Interviewer: The target is the DNA helicase Holliday junction RuvA type domain-containing protein from a Gammaproteobacteria bacterium.

Target sequence: MISRLQGKLLSRDAACVEVETSGGVVYEVEVPITVLQGLPSPGGSVELRTLQVVTESSIALYGFSSAHERLLFQRLLTATGVGAKLALAMMSTYSVERLARP

Starting nanobody sequence: QVQLQESGGGLVQAGGSLRLSCAASGNISNFILMGWYRQAPGKEREFVAGIISVGSTAYADSVKGRFTISRDNAKNTVYLQMNSLKPEDTAVYYCAVTLPPGSSGYYGEQYWGQGTQVTVSS

A model of the two together, with the target as the first chain:
């Protein structure tokens, strides 16, 4: 249903971000670390390709920098025993140096 | 068609090590995930370790720091180095590869090996 968000980045907390759309709705979006590292500082503009995952008890929104990354995440979820947290971890390729900011 | 063959299982004392190998035949160049699963008697098959095409890995919490997955791209082979083995690691270990779906829809195509027994004695 929700396939793309474009708006302002309000906050970044670990792998969870908030995106405010022009209509004033703020979405909480979970992202791979590699996507997080490419995002601007809060206040900057952001566009994410999203996948909405709905269960009986929850709704979560996952965000990616491209449609190809979203498709990879979606396909990883089809593998036995691979949930969203494992799938996001598998998609994360990152450098420890990018986390060492004063 | 993709076929998987595990090897390297066996009997080992607690604290010991084993290295499992999984050789894939057929075209897996577009794989989504190659990984290892295990099933102990009376339990459901559980994820152990996996590697995706760009090389990122993930592990079940119960094996982190003890098991290492690696891949030889040239040989279409994935390995599981199992160190500091415990009796609770006793299981049949299965290799699996997940490919993108063919013409049939939502789910990736998943292929499994026949399994290799790992027994850890106390």
């Amino acid at each position: 249903m929700i396939s793309r968000l474009q708006g302002k980045l309000l906050s970044r907390d670990a792998a969870c971000v908030e995106v405010e759309t022009s209509g004033g709705v703020v979405y909480e979006v979970e992202v791979p670390i590699t996507v997080l590292q490419g995002l601007p500082s809060p206040g900057g503009s952001v566009e994410l390709r999203t996948l909405q995952v709905v269960t009986e008890s929850s709704i979560a929104l996952y965000g990616f920098s491209s449609a190809h990354e979203r498709l990879l995440f979606q396909r990883l979820l089809t593998a036995t025993g691979v949930g969203a947290k494992l799938a996001l971890a598998m998609m994360s390729t990152y450098s420890v140096e990018r986390l060492a900011r004063p | 068609q993709v076929q998987l063959q595990e090897s390297g299982g066996g009997l080992v004392q607690a604290g010991g090590s084993l290295r499992l190998s999984c050789a894939a035949s057929g075209n897996i160049s577009n794989f989504i995930l190659m990984g290892w699963y295990r099933q102990a008697p009376g339990k459901e098959r559980e994820f152990v370790a996996g590697i995706i095409s760009v090389g990122s890995t993930a592990y079940a919490d119960s094996v982190k720091g003890r098991f290492t997955i690696s891949r030889d791209n040239a040989k279409n082979t994935v390995y599981l180095q199992m160190n500091s083995l415990k009796p609770e690691d006793t299981a049949v270990y299965y290799c699996a590869v997940t490919l993108p779906p063919g013409s049939s829809g939502y789910y990736g195509e998943q292929y499994w090996g026949q399994g290799t027994q790992v027994t850890v004695s106390s």

Designer: All structures here are modelled, and the effects on binding are predicted from them rather than measured.

Interviewer: How do the binder substitutions Ile52Thr and Tyr106Val together change affinity for the target?

Designer: They probably lower it. Ile52 in CDR2 grazes target Leu76 and Met90, and Tyr106 in CDR3 grazes target Thr78. Threonine may suit that greasy patch less well, but the variant cannot be placed reliably, so the cause is uncertain. The starting design remains the current lead.

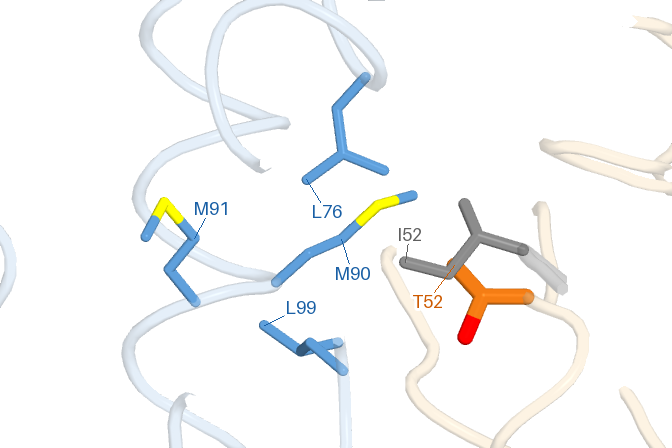
Ile52Thr near target Leu76, Met90 and Met91, with the old side chain gray, the new one orange and target residues blue. These views use one predicted model apiece and draw its polar contacts as dashes; the text counts only contacts that most of the models share.

Interviewer: I'm tempted to drop Leu33Ala with Tyr106Ser. Would I miss a better binder?

Designer: No, drop it; predicted binding declines. Leu33 in CDR1 rests against target Met90, and alanine would offer less hydrophobic surface there. Serine also replaces the ring that brushes target Thr78. With no dependable pose, neither change can be singled out.

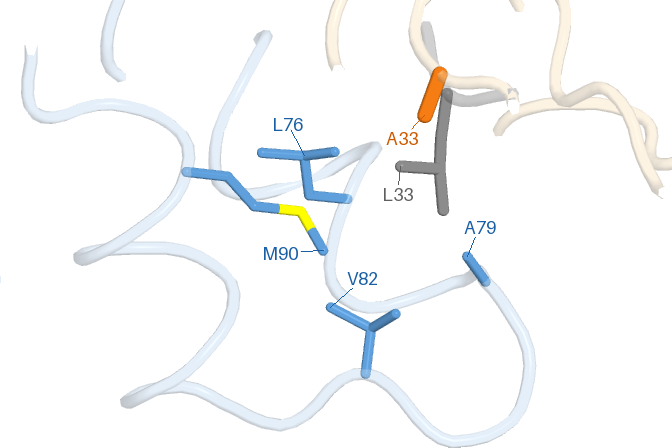
Leu33Ala laid onto the earlier design's pose, near target Leu76, Val82 and Met90.

Interviewer: Any binding benefit from Ser56Gly?

Designer: Yes, a large predicted benefit, making this the current lead. Ser56 in CDR2 hydrogen-bonds to the backbone of target Met90, whereas glycine only skims Met90, Thr93 and Tyr94. In exchange, binder Ile52 settles against target Leu76, and binder Thr57 and Gly108 gain backbone hydrogen bonds to target Thr93 and Thr78, respectively. Removing the side chain seems to allow a better overall fit, worth more than the lost bond.

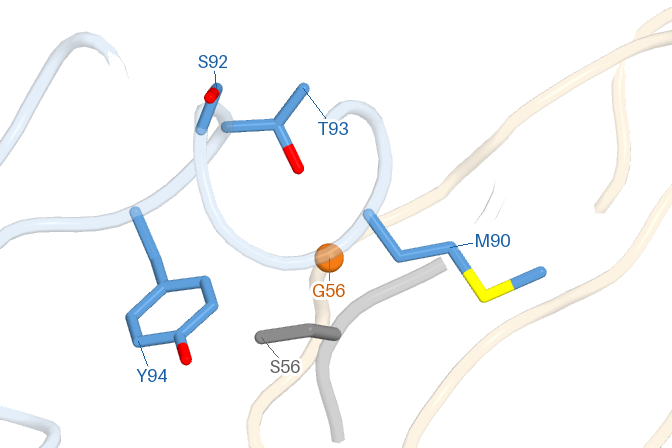
Ser56Gly beside target Met90, Thr93 and Tyr94.

Interviewer: What do Val54Ile and Tyr106Pro do to affinity?

Designer: They probably leave it about the same, so neither is carried forward. In CDR2, Val54 leans on target Tyr94, which isoleucine only brushes. Proline trades a faint contact with target Thr78 for a backbone hydrogen bond to Arg75. The effects could cancel, or both could be small.

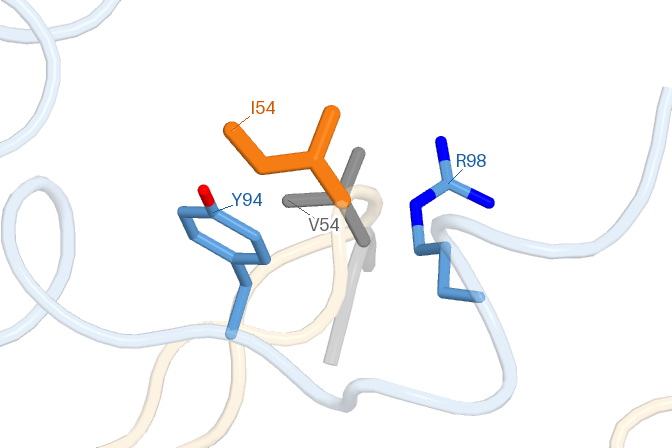
Val54Ile with target Tyr94 and Arg98.

Interviewer: Would skipping Ile52Gln with Tyr107Gly cost me a better binder?

Designer: No, binding is predicted to fall sharply. Glutamine still lies against target Leu76 and Met90, but brings a polar amide to a hydrophobic surface. In CDR3, glycine loses the packing of Tyr107 against target Thr78. Either could account for the decline.

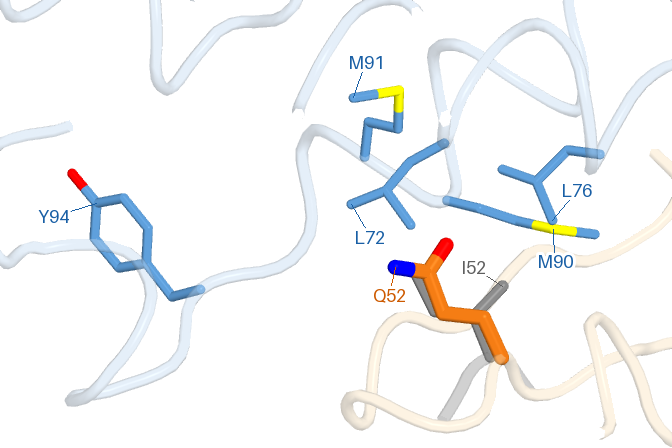
Ile52Gln among target Leu72, Leu76, Met90 and Tyr94.

Interviewer: Any gain from Ile32Ser with Tyr59Lys?

Designer: None; the pair is a major predicted liability. Ile32 in CDR1 sits against target Arg75 and Leu76, while Tyr59 in CDR2 just reaches target Leu86. The variant has no trustworthy pose, though serine plausibly sacrifices nonpolar packing and lysine may put charge beside a leucine.

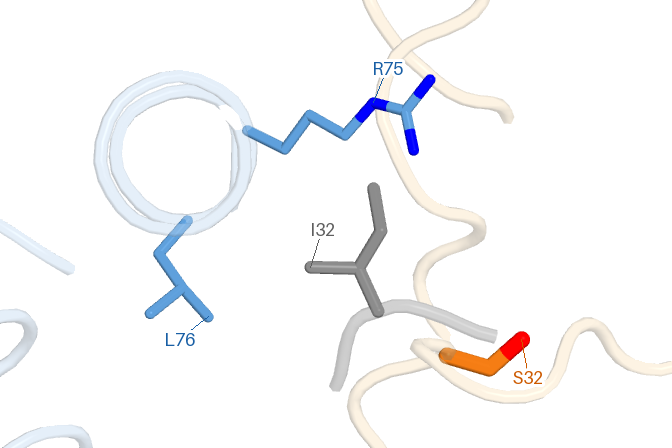
Ile32Ser laid onto the earlier design's pose, with target Arg75 and Leu76.

Interviewer: How does affinity respond to Ile52Tyr with Val54Pro?

Designer: It probably drops a long way. The original side chains cover target Leu76, Met90 and Tyr94. Tyrosine may be too bulky, or proline may distort CDR2, but the new contacts are too uncertain to tell.

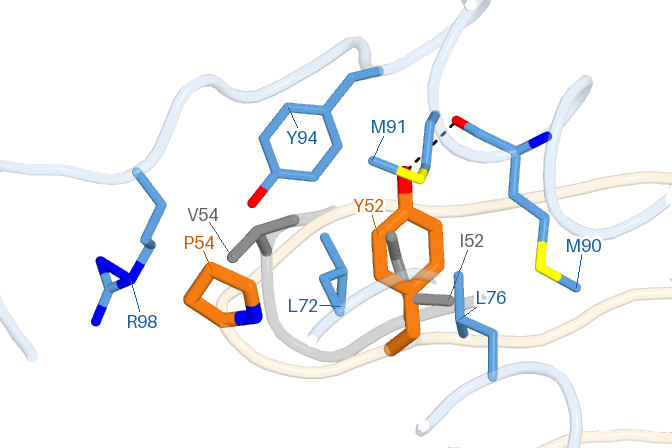
Ile52Tyr and Val54Pro near target Leu76, Met90 and Tyr94.

Interviewer: Suppose I leave out Val54Ile on its own. Am I missing anything?

Designer: No, it is expected to bind about the same. Here isoleucine keeps the packing against target Tyr94 and reaches Arg98 too. The position apparently has room for another carbon without rewarding it, so valine stays.

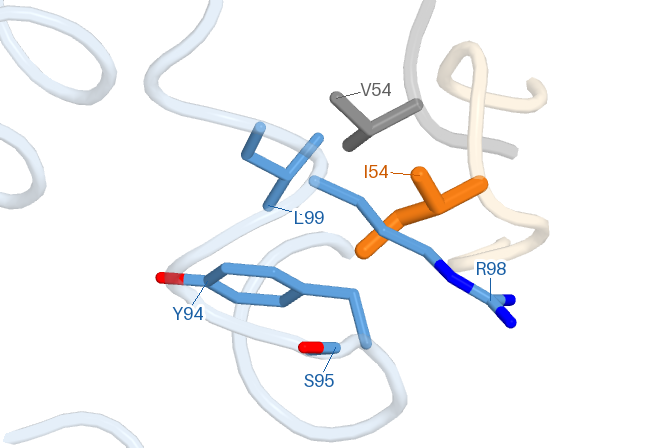
Val54Ile with target Tyr94, Ser95, Arg98 and Leu99.

Interviewer: Does Gly56Ala bring any benefit?

Designer: None; predicted binding is far weaker. Glycine lies lightly against target Met90, Thr93 and Tyr94, and adding just a methyl group leaves no convincing pose. I infer that space is tight, or that the loop needs a backbone shape that glycine adopts most easily.

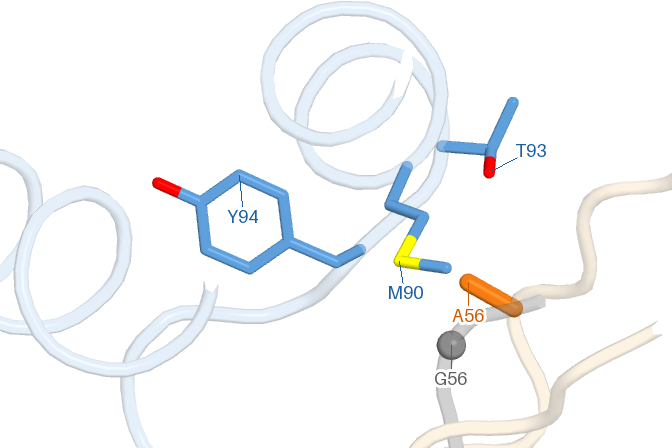
Gly56Ala beside target Met90, Thr93 and Tyr94.

Interviewer: How do Gly56Pro and Thr57Val change affinity?

Designer: They probably lower it greatly. Proline would constrain CDR2 right beside the backbone hydrogen bond from binder Thr57 to target Thr93, while valine removes a hydroxyl. Whether that bond survives is unclear, because the variant's placement is unreliable.

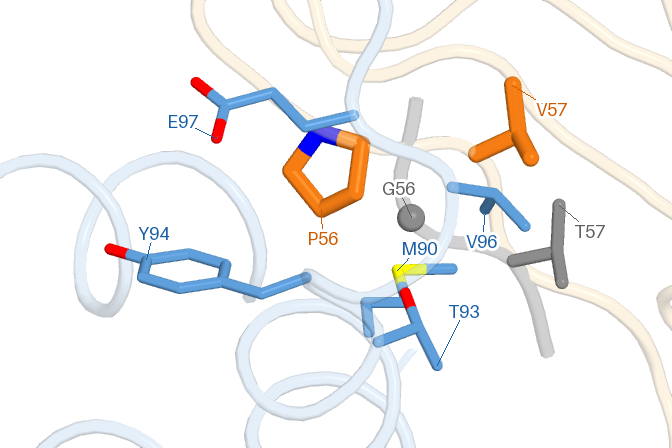
Gly56Pro and Thr57Val near target Met90, Thr93 and Tyr94.

Interviewer: If I drop Gly56Phe with Tyr106Trp, do I lose a better binder?

Designer: No, expect much weaker binding. Both enlarge residues that make only glancing contacts, with target Met90, Thr93 and Tyr94 for the first and Thr78 for the second. No clear pose emerges. Given the alanine result, I suspect the loss of glycine, though tryptophan may contribute.

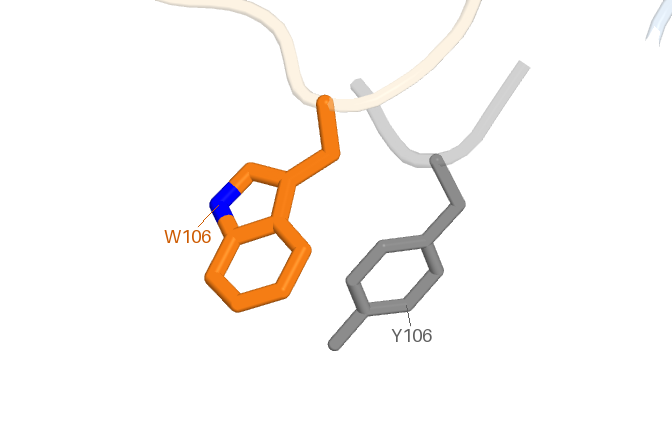
Tyr106Trp laid onto the earlier design's pose, with no target residue close enough to draw.

Interviewer: Any binding benefit from Pro101Leu with Tyr106Pro?

Designer: Yes, a predicted benefit, and both join the current lead. Where Tyr106 grazes target Thr78, proline rests on Gln74. Binder Gly105 gains a backbone hydrogen bond to target Arg75, and binder Gln110 packs against target Ala79 and Thr80. Position 101, also in CDR3, has no lasting target contact before or after. Since Tyr106Pro brings no gain alongside Val54Ile, leucine may help indirectly by reshaping the loop, but the credit belongs to the pair.

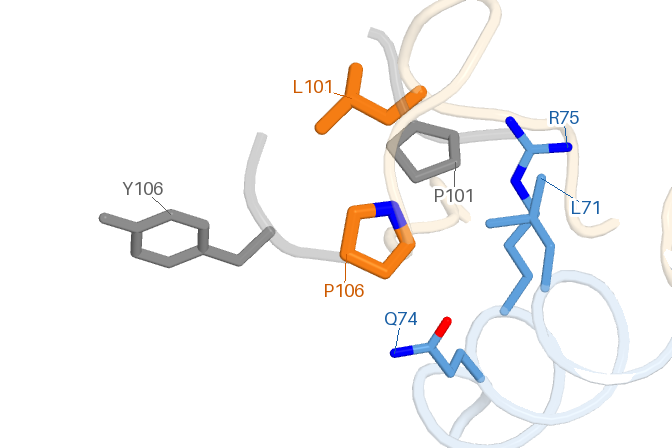
Tyr106Pro and Pro101Leu with target Leu71, Gln74 and Arg75, the old binder laid onto the new pose.

Interviewer: What happens to affinity with Thr57Ile and Ser103Gly?

Designer: Probably very little, so the current lead stands. Position 57 keeps its backbone hydrogen bond to target Thr93, and position 103 in CDR3 keeps its own to target Arg75. Bonds made through the backbone can survive a side-chain swap, which may explain the tolerance.

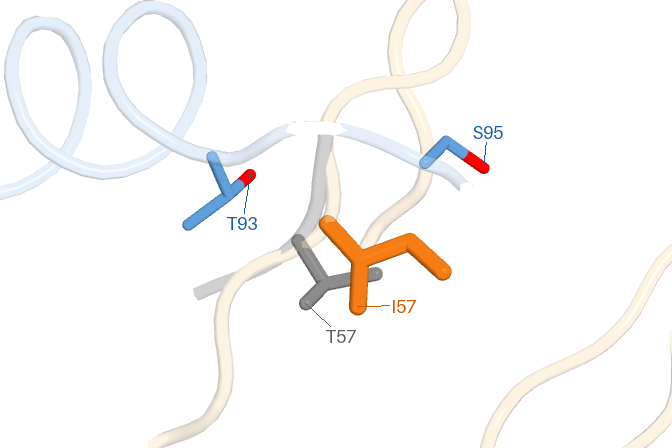
Thr57Ile beside target Thr93 and Ser95.

Interviewer: I'm tempted to drop Gly56Asn with Pro106Ala. Would I be passing up an improvement?

Designer: No, predicted binding declines. Asparagine hydrogen-bonds to the backbone of target Met90 and Thr93 and rests against Thr93. However, binder Leu33 and Ile52 lose their packing with target Leu76, as does binder Val54 with target Tyr94. Alanine merely skims target Gln74 and its neighbors. The new polar bonds apparently fail to repay the lost packing.

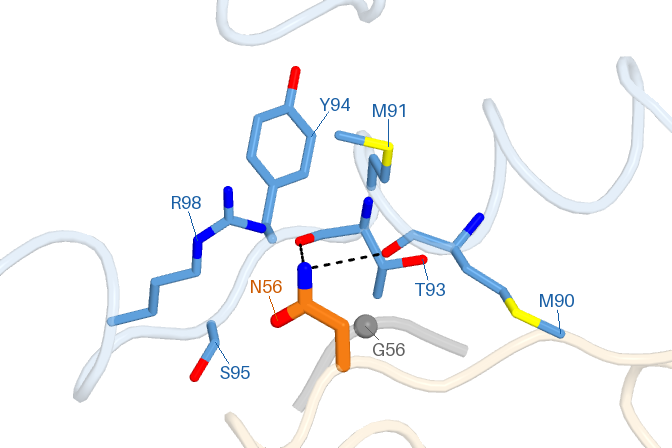
Gly56Asn among target Met90, Thr93, Tyr94 and Arg98.

Interviewer: Is anything gained from Ser53Tyr with Gly108Tyr?

Designer: No, they are a large predicted liability. Tyr53 gives CDR2 a new contact with target Pro102, and Tyr108 lies against target Thr78 and bonds to its backbone. Yet binder Leu33 loses its packing with target Leu76, and binder Gln110 loses both its packing with target Ala79 and its bond to the Thr80 backbone. The rings may displace the surrounding interface.

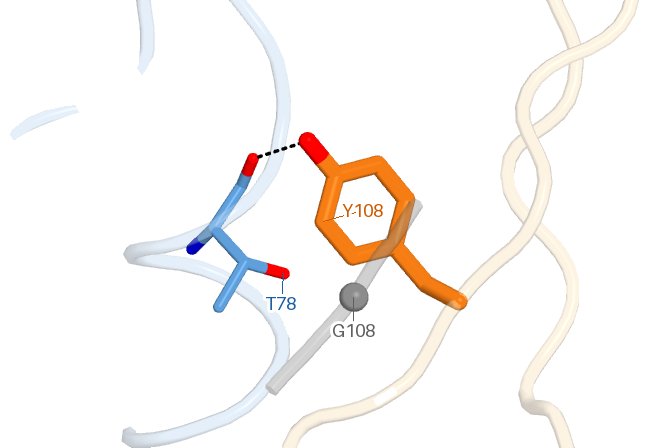
Gly108Tyr beside target Thr78.

Interviewer: How does Gly56Val alone change affinity?

Designer: It probably lowers it severely. Valine holds no consistent target contact, binder Leu33 comes away from target Leu76, and framework Phe47 from target Val82 and Met90. As with serine and alanine, a side chain here seems to compromise the wider fit.

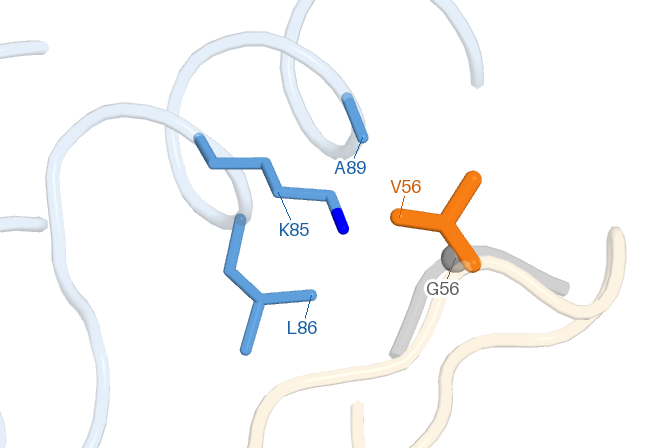
Gly56Val with target Lys85, Leu86 and Ala89, the old binder laid onto the new pose.

Interviewer: Would omitting Gly55Gln with Ser103Glu mean missing a better binder?

Designer: No, binding is expected to weaken. Glutamine in CDR2 adds only faint contacts with target Tyr94 and Arg98, and glutamate keeps the backbone bond to target Arg75 without forming a salt bridge. Meanwhile, binder Leu33 and Ile52 lose their packing with target Leu76, and binder Phe47 with target Val82, which plausibly explains the decline.

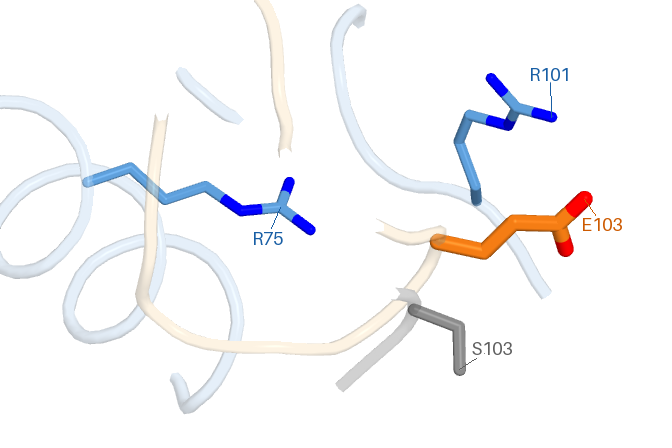
Ser103Glu with target Arg75 and Arg101.

Interviewer: Any benefit from Ser103Pro with Gly108Thr?

Designer: Yes, a predicted gain, and this becomes the current lead. Proline preserves the backbone bond to target Arg75 and may stiffen CDR3. Where Gly108 offers a backbone bond to target Thr78, threonine hydrogen-bonds to Thr78 and also lies against Arg75. Binder Gln110 gives up its packing with target Thr80. Either substitution, or both, could supply the gain.

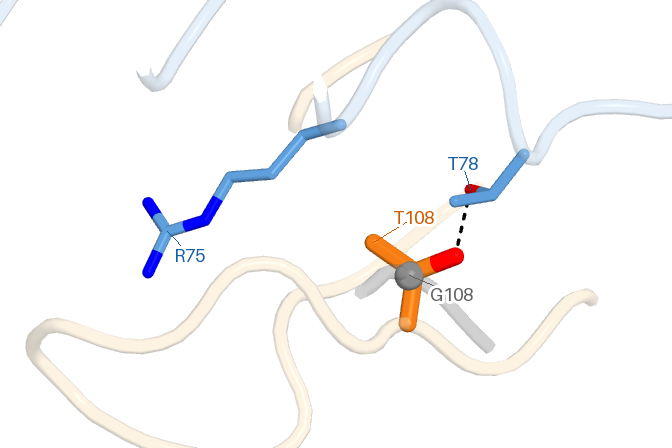
Gly108Thr beside target Arg75 and Thr78.

Interviewer: How do Val54Thr and Thr108Asp affect affinity?

Designer: They probably lower it. Aspartate forms a salt bridge with target Arg75 in place of packing, and still bonds to Thr78. But Thr54 only brushes target Tyr94 and Ser95, and binder Pro106 loses its seat on target Gln74. The charge pair may not cover the lost packing and the cost of shedding water.

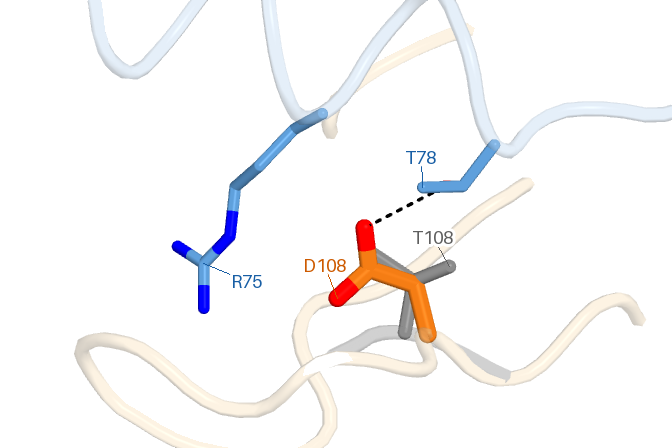
Thr108Asp with target Arg75 and Thr78, the old binder laid onto the new pose.

Interviewer: Which design comes out best overall?

Designer: The one carrying Ser56Gly, Pro101Leu, Ser103Pro, Tyr106Pro and Gly108Thr. It is predicted to bind far better than the start, with moderate confidence in the modelled interface.

Final sequence: QVQLQESGGGLVQAGGSLRLSCAASGNISNFILMGWYRQAPGKEREFVAGIISVGGTAYADSVKGRFTISRDNAKNTVYLQMNSLKPEDTAVYYCAVTLPLGPSGPYTEQYWGQGTQVTVSS

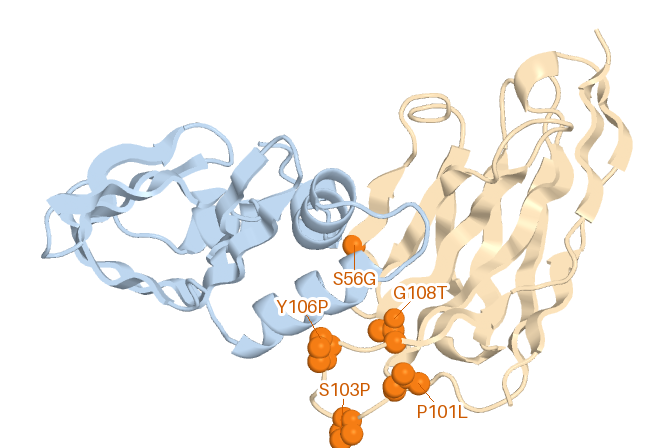
The final complex, with the target pale blue, the binder pale orange and side chains that differ from the start as orange spheres.

Interviewer: What does this target want from a binder?

Designer: The predictions favor hydrophobic cover around target Leu76 and Met90, supplied by binder Ile32, Leu33, Phe47, Ile52 and Ala58, with valine or isoleucine at 54 against target Tyr94. Their clearest preference is glycine at binder position 56, next to the backbone bond from position 57 to target Thr93.

In CDR3, they favor backbone hydrogen bonds from positions 102, 103 and 105 to target Arg75, proline at 106 against target Gln74, and a compact threonine at 108 meeting target Arg75 and Thr78, although these substitutions are supported only in pairs. Binder Tyr37, Gln110 and Trp112 surround target Thr80, and binder Asp61 forms a salt bridge with target Lys85.

They disfavor every alternative tried at 56, along with variants that shrink 32, 33 or 107, or put polar or bulky residues at 52. Above all, they argue against adding a hydrogen bond or salt bridge at the expense of existing packing.